Q: The target is a serine kinase from Alphaproteobacteria, possibly a single domain of it.

Target sequence: MNGHSKQILIVNKRGLHARASAKFVAAAAAMDGTTVTVTKDSNSALGGSILGLMMLGAAKGDTITLTVEGEAAAARLVELAMLVETGFGED

Starting minibinder: DELTPKQIDAALSEILRNHPKILGEKFQEFDDEVEALGTPLSNAQLVRAMSAAVHRRKAYLRRRGLINQ

Structure prediction before any mutation:
């Protein structure tokens, strides 16, 4: 049971801007033994790449797909999805 | 010189690991500047802006003796 995916709506005003991307990367970086991928449309970025996430251009109202593979993938997907679903703690 | 996206990510990861509060503050300033422009940056513009920000941050840290190079 190595991989889990979820489609999530971006709800915060600024989307995956610099600060939101940094919060996501900080959370993903704590997940040793896990590969996190964020996909928008046909473009993907590693969850550890602040610039990669910003370059996806995910805005409020866009849908991204989180894919988590590896150790504890289901629980870690829930944690990362919650960060996105709560708008990275922003308006 | 302009950093590549890979070089930018490596520098940002190091700064995030070692100076997370400073990075958060500088990213807030960056996001506010982009919002004030009224249009989103292209990826090329983003790379240029982040490369400049990384260079400014490294110069600042070097001046304070927090990094060697």
């Amino acid at each position: 049971m190595n991989g889990h995916s979820k489609q999530i709506l971006i709800v915060n005003k600024r989307g995956l801007h610099a600060r939101a991307s940094a919060k996501f990367v900080a959370a993903a970086a704590a997940m040793d033994g896990t590969t996190v991928t964020v996909t928008k449309d046909s473009n993907s970025a590693l969850g550890g790449s602040i610039l990669g996430l910003m370059m996806l251009g995910a805005a409020k109202g866009d849908t991204i797909t989180l894919t988590v593979e590896g150790e504890a993938a289901a629980a870690r997907l829930v944690e990362l999805a919650m960060l996105v679903e709560t708008g990275f703690g922003e308006d | 010189d302009e950093l590549t996206p890979k070089q930018i990510d490596a520098a940002l990861s190091e700064i995030l690991r070692n100076h997370p509060k400073i990075l958060g503050e500088k990213f807030q300033e960056f996001d506010d500047e982009v919002e004030a422009l009224g249009t989103p940056l292209s990826n090329a513009q983003l790379v240029r802006a982040m490369s400049a920000a990384v260079h400014r941050r490294k110069a600042y840290l070097r001046r304070r003796g927090l990094i060697n190079q």

A: Every structure and binding outcome discussed here is a computational prediction, not a measurement.

Q: What does Pro5→Asp + Ile8→Val + Leu12→Lys + Asp31→Thr do to the starting binder?

A: It is predicted to be strongly deleterious, so the start remains the baseline. There, binder Ile8 and Leu12 rest against target Leu51 and Ile50 respectively, while Pro5 grazes Leu51. Binder Asp31 hydrogen-bonds to target His17 and the backbone of Ala18 and Arg19. The variant has no reliable bound structure, and with nonpolar and polar contacts altered together, no single substitution can be blamed.

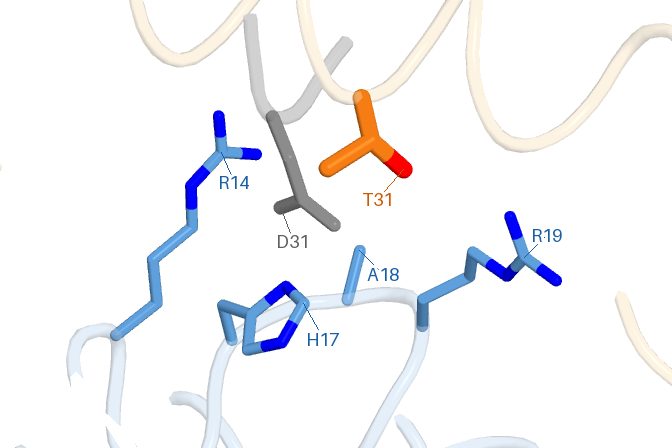
Asp31→Thr, overlaid on the earlier pose, with the old side chain gray, the new one orange and target Arg14, His17, Ala18 and Arg19 blue. Throughout, dashed lines are the polar contacts of just the one model drawn; the text follows the consensus of the predictions, so the two can differ.

Q: How about Leu23→Trp + Asn43→Phe?

A: This variant is predicted to bind worse and is dropped. Binder Leu23, in helix 2, only brushes target Ile50, and Asn43, in helix 3, lies against target Met55. The aromatic replacements may be too bulky, but the variant cannot be placed with enough confidence to tell.

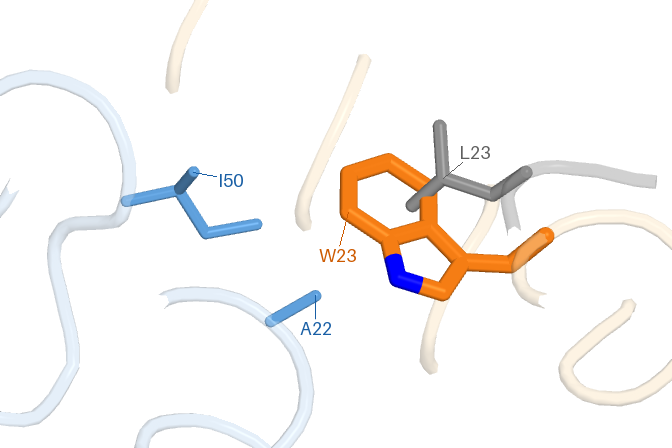
Leu23→Trp with target Ala22 and Ile50.

Q: What happens with Phe27→Leu?

A: The predicted effect is positive, and Leu27 enters the baseline. In helix 2, the phenylalanine touches target Ala18, Arg19, Ala22 and Ile50, whereas leucine keeps only Ala18. Less contact does not itself explain a gain, though a smaller nonpolar side chain may let the helix settle more comfortably.

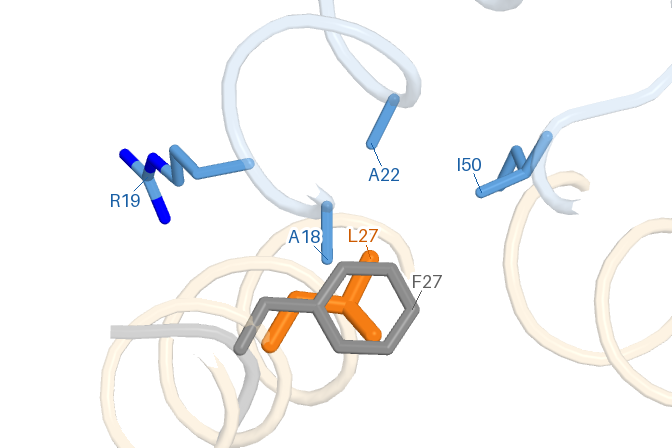
Phe27→Leu with target Ala18, Arg19, Ala22 and Ile50.

Q: And Asp31→Asn + Asp32→Trp?

A: It is expected to hurt badly and is not kept. In the baseline, binder Asp31 bonds to target His17 and the backbone at the start of a target helix, where exposed NH groups typically welcome a negative charge. Binder Asp32 forms a salt bridge with target Arg14. The variant removes both charges and yields no dependable complex; either substitution could be responsible.

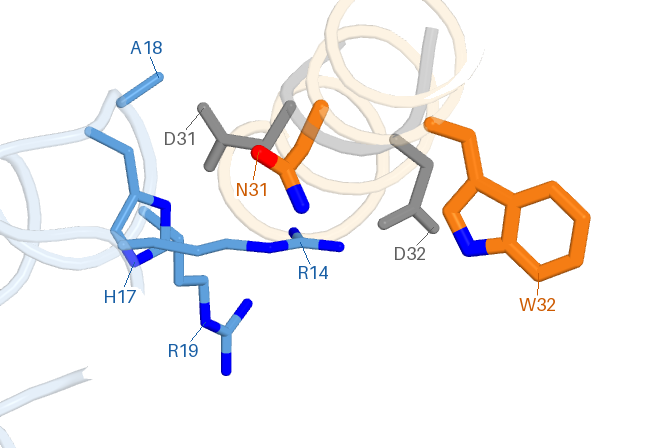
Asp31→Asn + Asp32→Trp, overlaid on the earlier pose, with target Arg14, His17, Ala18 and Arg19.

Q: What about Leu27→Gln + Asn43→Trp?

A: The predicted effect is strongly negative, so the baseline stands. Binder Leu27 normally meets target Ala18, and Asn43 meets target Met55, but the variant's placement is uncertain. A polar amide may suit the alanine poorly, or tryptophan may crowd the methionine.

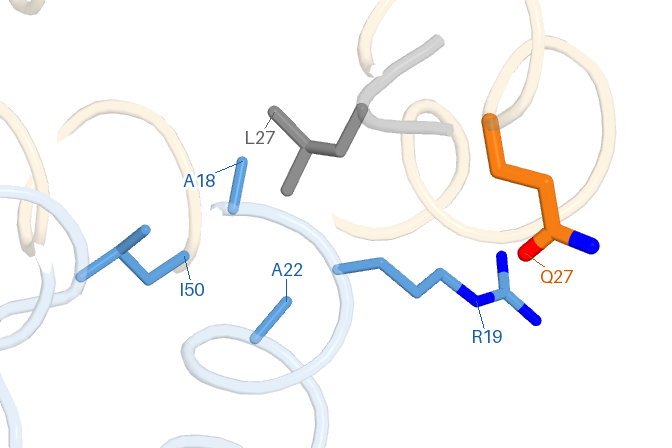
Leu27→Gln, overlaid on the earlier pose, with target Ala18, Arg19, Ala22 and Ile50.

Q: How does Leu12→Ile + Phe30→Val fare?

A: It is predicted to be deleterious and is set aside. Binder residue 12 still sits against target Ile50, but Val30 hardly reaches target Met54, which Phe30 contacts. A new contact between binder Met50 and target Leu51 does not compensate. The shorter reach at 30 is a plausible cause, though the pair does not isolate it.

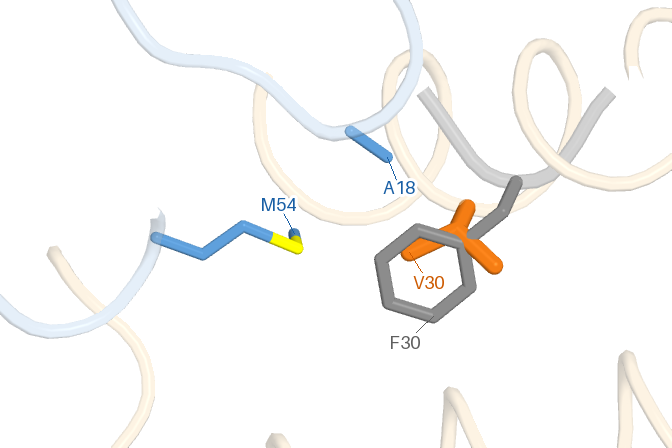
Phe30→Val with target Ala18 and Met54.

Q: What does Leu46→Arg do?

A: It is predicted to bind worse, so Leu46 stays. From helix 3, the leucine nestles against target Leu51, Met54 and Met55. Arginine trades that for a hydrogen bond to the Met54 backbone, while binder Leu27 and Phe30 gain contacts with target Arg19 and Ala18 respectively. These gains apparently cannot replace a good fit to the hydrophobic patch.

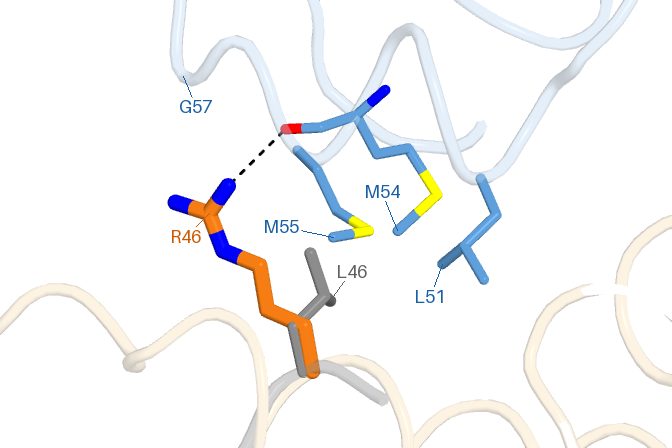
Leu46→Arg with target Leu51, Met54, Met55 and Gly57.

Q: And Asp9→Val?

A: This is predicted to be highly deleterious and is discarded. Binder Asp9, in helix 1, hydrogen-bonds to target Ser49 and the backbone of Ile50 and Leu51, at the start of another target helix. Valine's side chain cannot make such bonds, which probably explains why no convincing complex emerges.

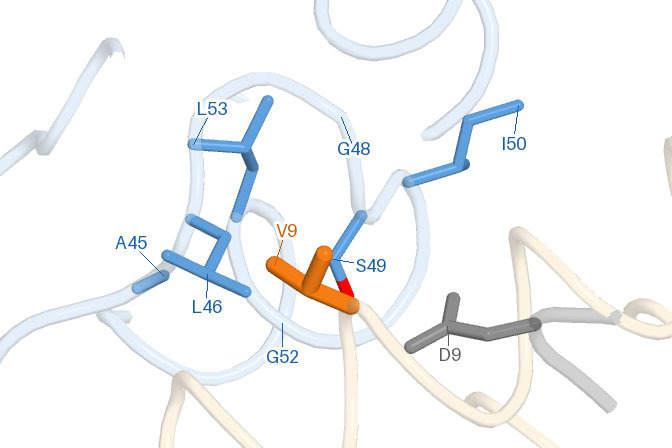
Asp9→Val, overlaid on the earlier pose, with target residues including Gly48, Ser49, Ile50 and Gly52.

Q: What comes of Leu46→Phe?

A: The variant is predicted to bind far worse, and the baseline is unchanged. Leucine's fit against target Leu51, Met54 and Met55 gives way to an uncertain placement of the binder. Since phenylalanine is also hydrophobic, this patch seems to select for size and shape as well.

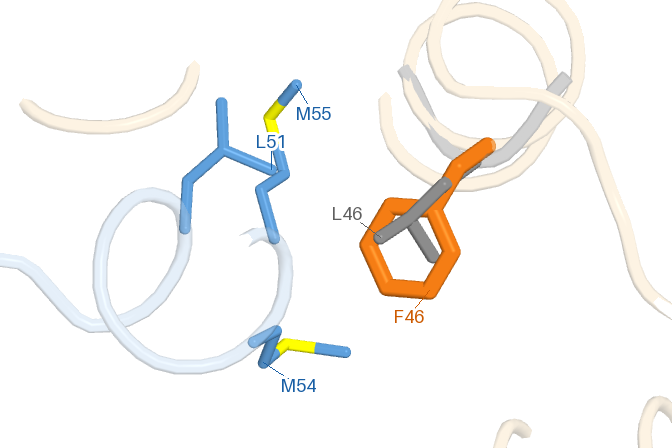
Leu46→Phe with target Leu51, Met54 and Met55.

Q: How about Asp9→Asn?

A: It is predicted to be neutral, and Asp9 is retained. Asparagine keeps the hydrogen bonds to target Ser49 and the Leu51 backbone, loses the bond to Ile50 and adds packing against Leu51. Set beside the valine result, this suggests that hydrogen bonding matters more here than charge.

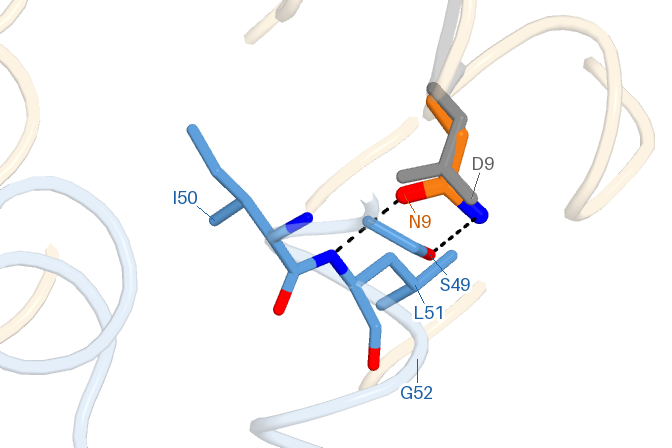
Asp9→Asn with target Ser49, Ile50, Leu51 and Gly52.

Q: What is the effect of Asp1→Ser + Ser13→Asn?

A: It is expected to help, and both substitutions join the baseline. Binder Ser13, in helix 1, barely reaches target Gly48, while the longer asparagine hydrogen-bonds to that residue's backbone. Binder residue 1 has no stable target contact in either form. The new bond might contribute, but its effect is not separated from the change at the terminus.

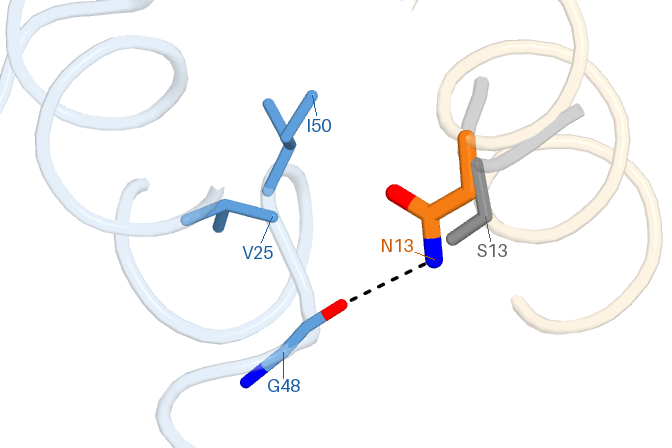
Ser13→Asn with target Val25, Gly48 and Ile50.

Q: And Glu2→Met?

A: This is predicted to be beneficial, so Met2 is carried forward. The position lies in the binder's N-terminal loop, and neither side chain holds a contact with the target. The contacts do not explain the gain.

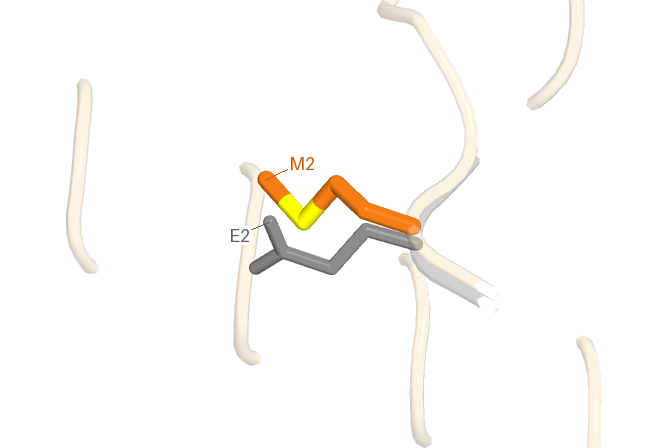
Glu2→Met, with no target residue near enough to draw.

Q: What does Asn13→Met do?

A: Predicted binding is about the same, and Asn13 stays. Methionine gives up the hydrogen bond to target Gly48 and instead lies against target Val25 and Ile50. The position appears to accept either polar or nonpolar contact.

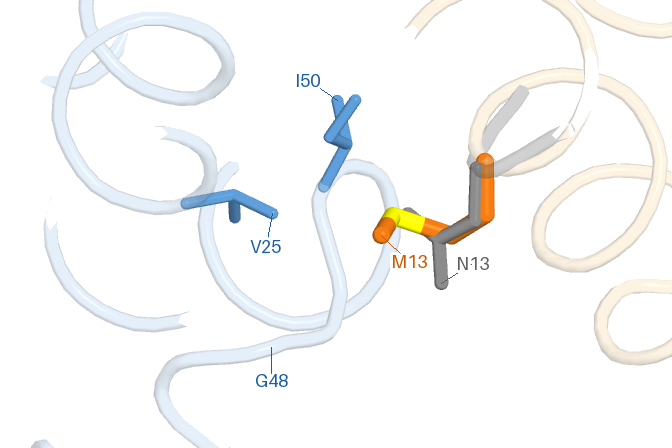
Asn13→Met with target Val25, Gly48 and Ile50.

Q: How does Lys21→Glu + Gln28→Glu + Ala49→Lys + Arg64→Lys fare?

A: The combination is predicted to be neutral and is not adopted. Binder Gln28 skims target Arg14 and Arg19; glutamate rests against Arg19 but forms no salt bridge despite the opposite charges. Binder positions 21, 49 and 64 have no lasting target contact before or after.

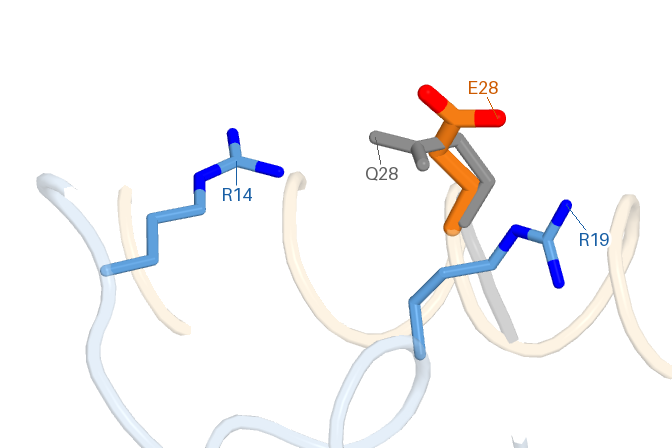
Gln28→Glu with target Arg14 and Arg19.

Q: What about Asn13→Gly + Leu16→Lys + Gln28→Phe + Leu46→Phe?

A: It is expected to hurt severely, so the baseline holds. No trustworthy bound structure results. The substitutions remove the side chain that bonds to target Gly48, put a charge where binder Leu16 meets target Val25 and Ala26, and add bulk near target Arg14 and Arg19. Leu46→Phe was very damaging alone and may be enough to account for this, so the others cannot be judged.

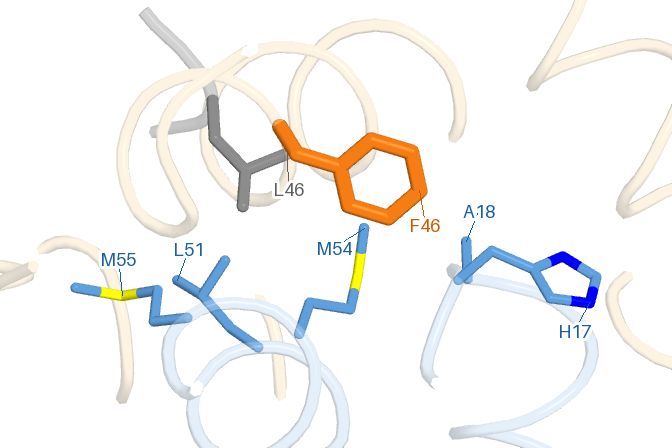
Leu46→Phe, overlaid on the earlier pose, with target His17, Ala18, Leu51, Met54 and Met55.

Q: And Ala10→Glu + Gln28→Glu + Ala49→Arg + Arg57→Ile?

A: The predicted effect is strongly positive, and all four enter the baseline. The contacts offer no explanation: binder residue 28 only grazes target Arg14 and Arg19 in either form, and binder positions 10, 49 and 57 make no stable target contact. An effect on the binder's own helices is conceivable. No substitution can be credited alone, and Gln28→Glu also appeared in a neutral variant.

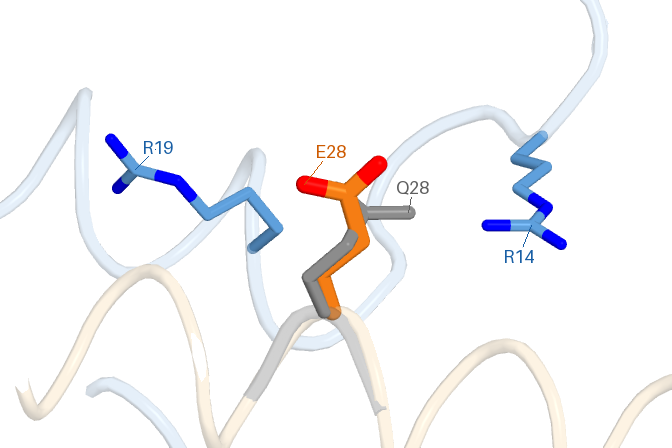
Gln28→Glu with target Arg14 and Arg19.

Q: What happens with Asn13→Ser?

A: It is predicted to make little difference, and the baseline keeps Asn13. Going back to serine reduces the hydrogen bond with target Gly48 to a glancing touch. That bond therefore seems dispensable here, which casts doubt on it as the reason Asp1→Ser + Ser13→Asn helped.

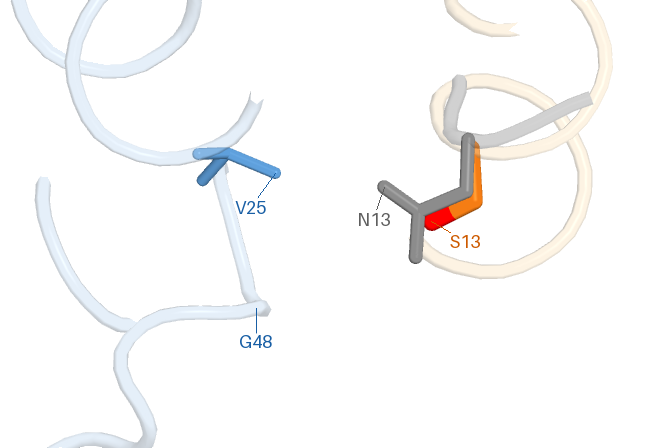
Asn13→Ser with target Val25 and Gly48.

Q: How about Leu27→His?

A: This variant is predicted to bind much worse and is rejected. Histidine loses leucine's contact with target Ala18, and its neighbours suffer too: binder Phe30 leaves target Met54, and binder Asp31 no longer packs against target His17 and Ala18, although it gains a salt bridge to Arg19. A polar ring here seems to disturb how helix 2 is seated.

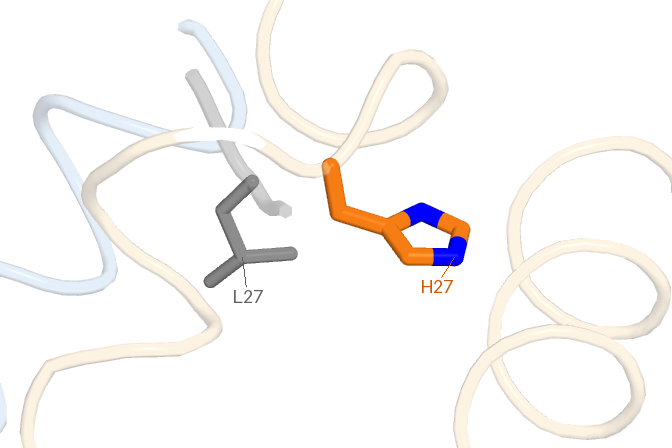
Leu27→His, with the old binder overlaid on the new pose and no target residue near enough to draw.

Q: Which design is best overall?

A: It is the baseline carrying Asp1→Ser + Glu2→Met + Ala10→Glu + Ser13→Asn + Phe27→Leu + Gln28→Glu + Ala49→Arg + Arg57→Ile. It is predicted to bind far better than the start, with a confidently modelled interface.

Its sequence: SMLTPKQIDEALNEILRNHPKILGEKLEEFDDEVEALGTPLSNAQLVRRMSAAVHRIKAYLRRRGLINQ

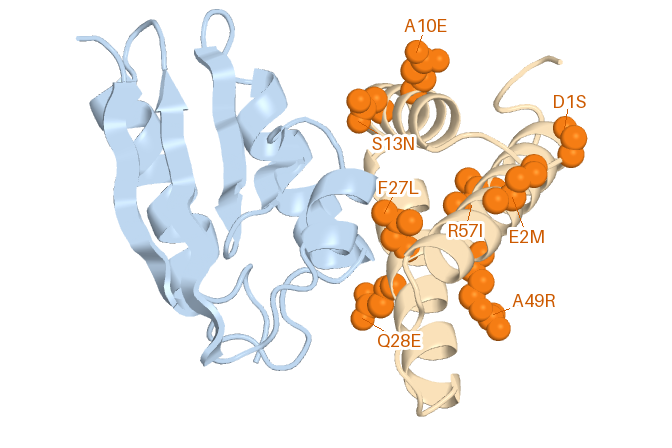
The final complex, with the target pale blue, the binder pale orange and side chains that differ from the start as orange spheres.

Q: What does this target want from a binder?

A: The predictions favor hydrogen-bonding side chains at the starts of two target helices. Binder position 9 engages target Ser49 and the adjoining backbone, and accepts aspartate or asparagine. Binder Asp31 engages target His17, Ala18 and Arg19, while Asp32 and Glu35 pair with target Arg14. These acids look worth keeping, though none was changed alone.

The predictions also favor well-fitted nonpolar contacts, most clearly binder Leu27 on target Ala18 and binder Leu46 on target Leu51, Met54 and Met55. Binder Ile8, Leu12, Leu16, Phe30 and Met50 complete that surface, with Asn43 against target Met55, although their individual importance is less certain. Binder position 13 tolerates serine, asparagine or methionine.

The substitutions to avoid in the binder are valine at 9, histidine at 27, and arginine or phenylalanine at 46. Aromatics at 43, glutamine at 27 and valine at 30 are suspect, but only from combined substitutions. Positions with little or no target contact also deserve attention, since several predicted gains arise there for reasons the contacts do not reveal.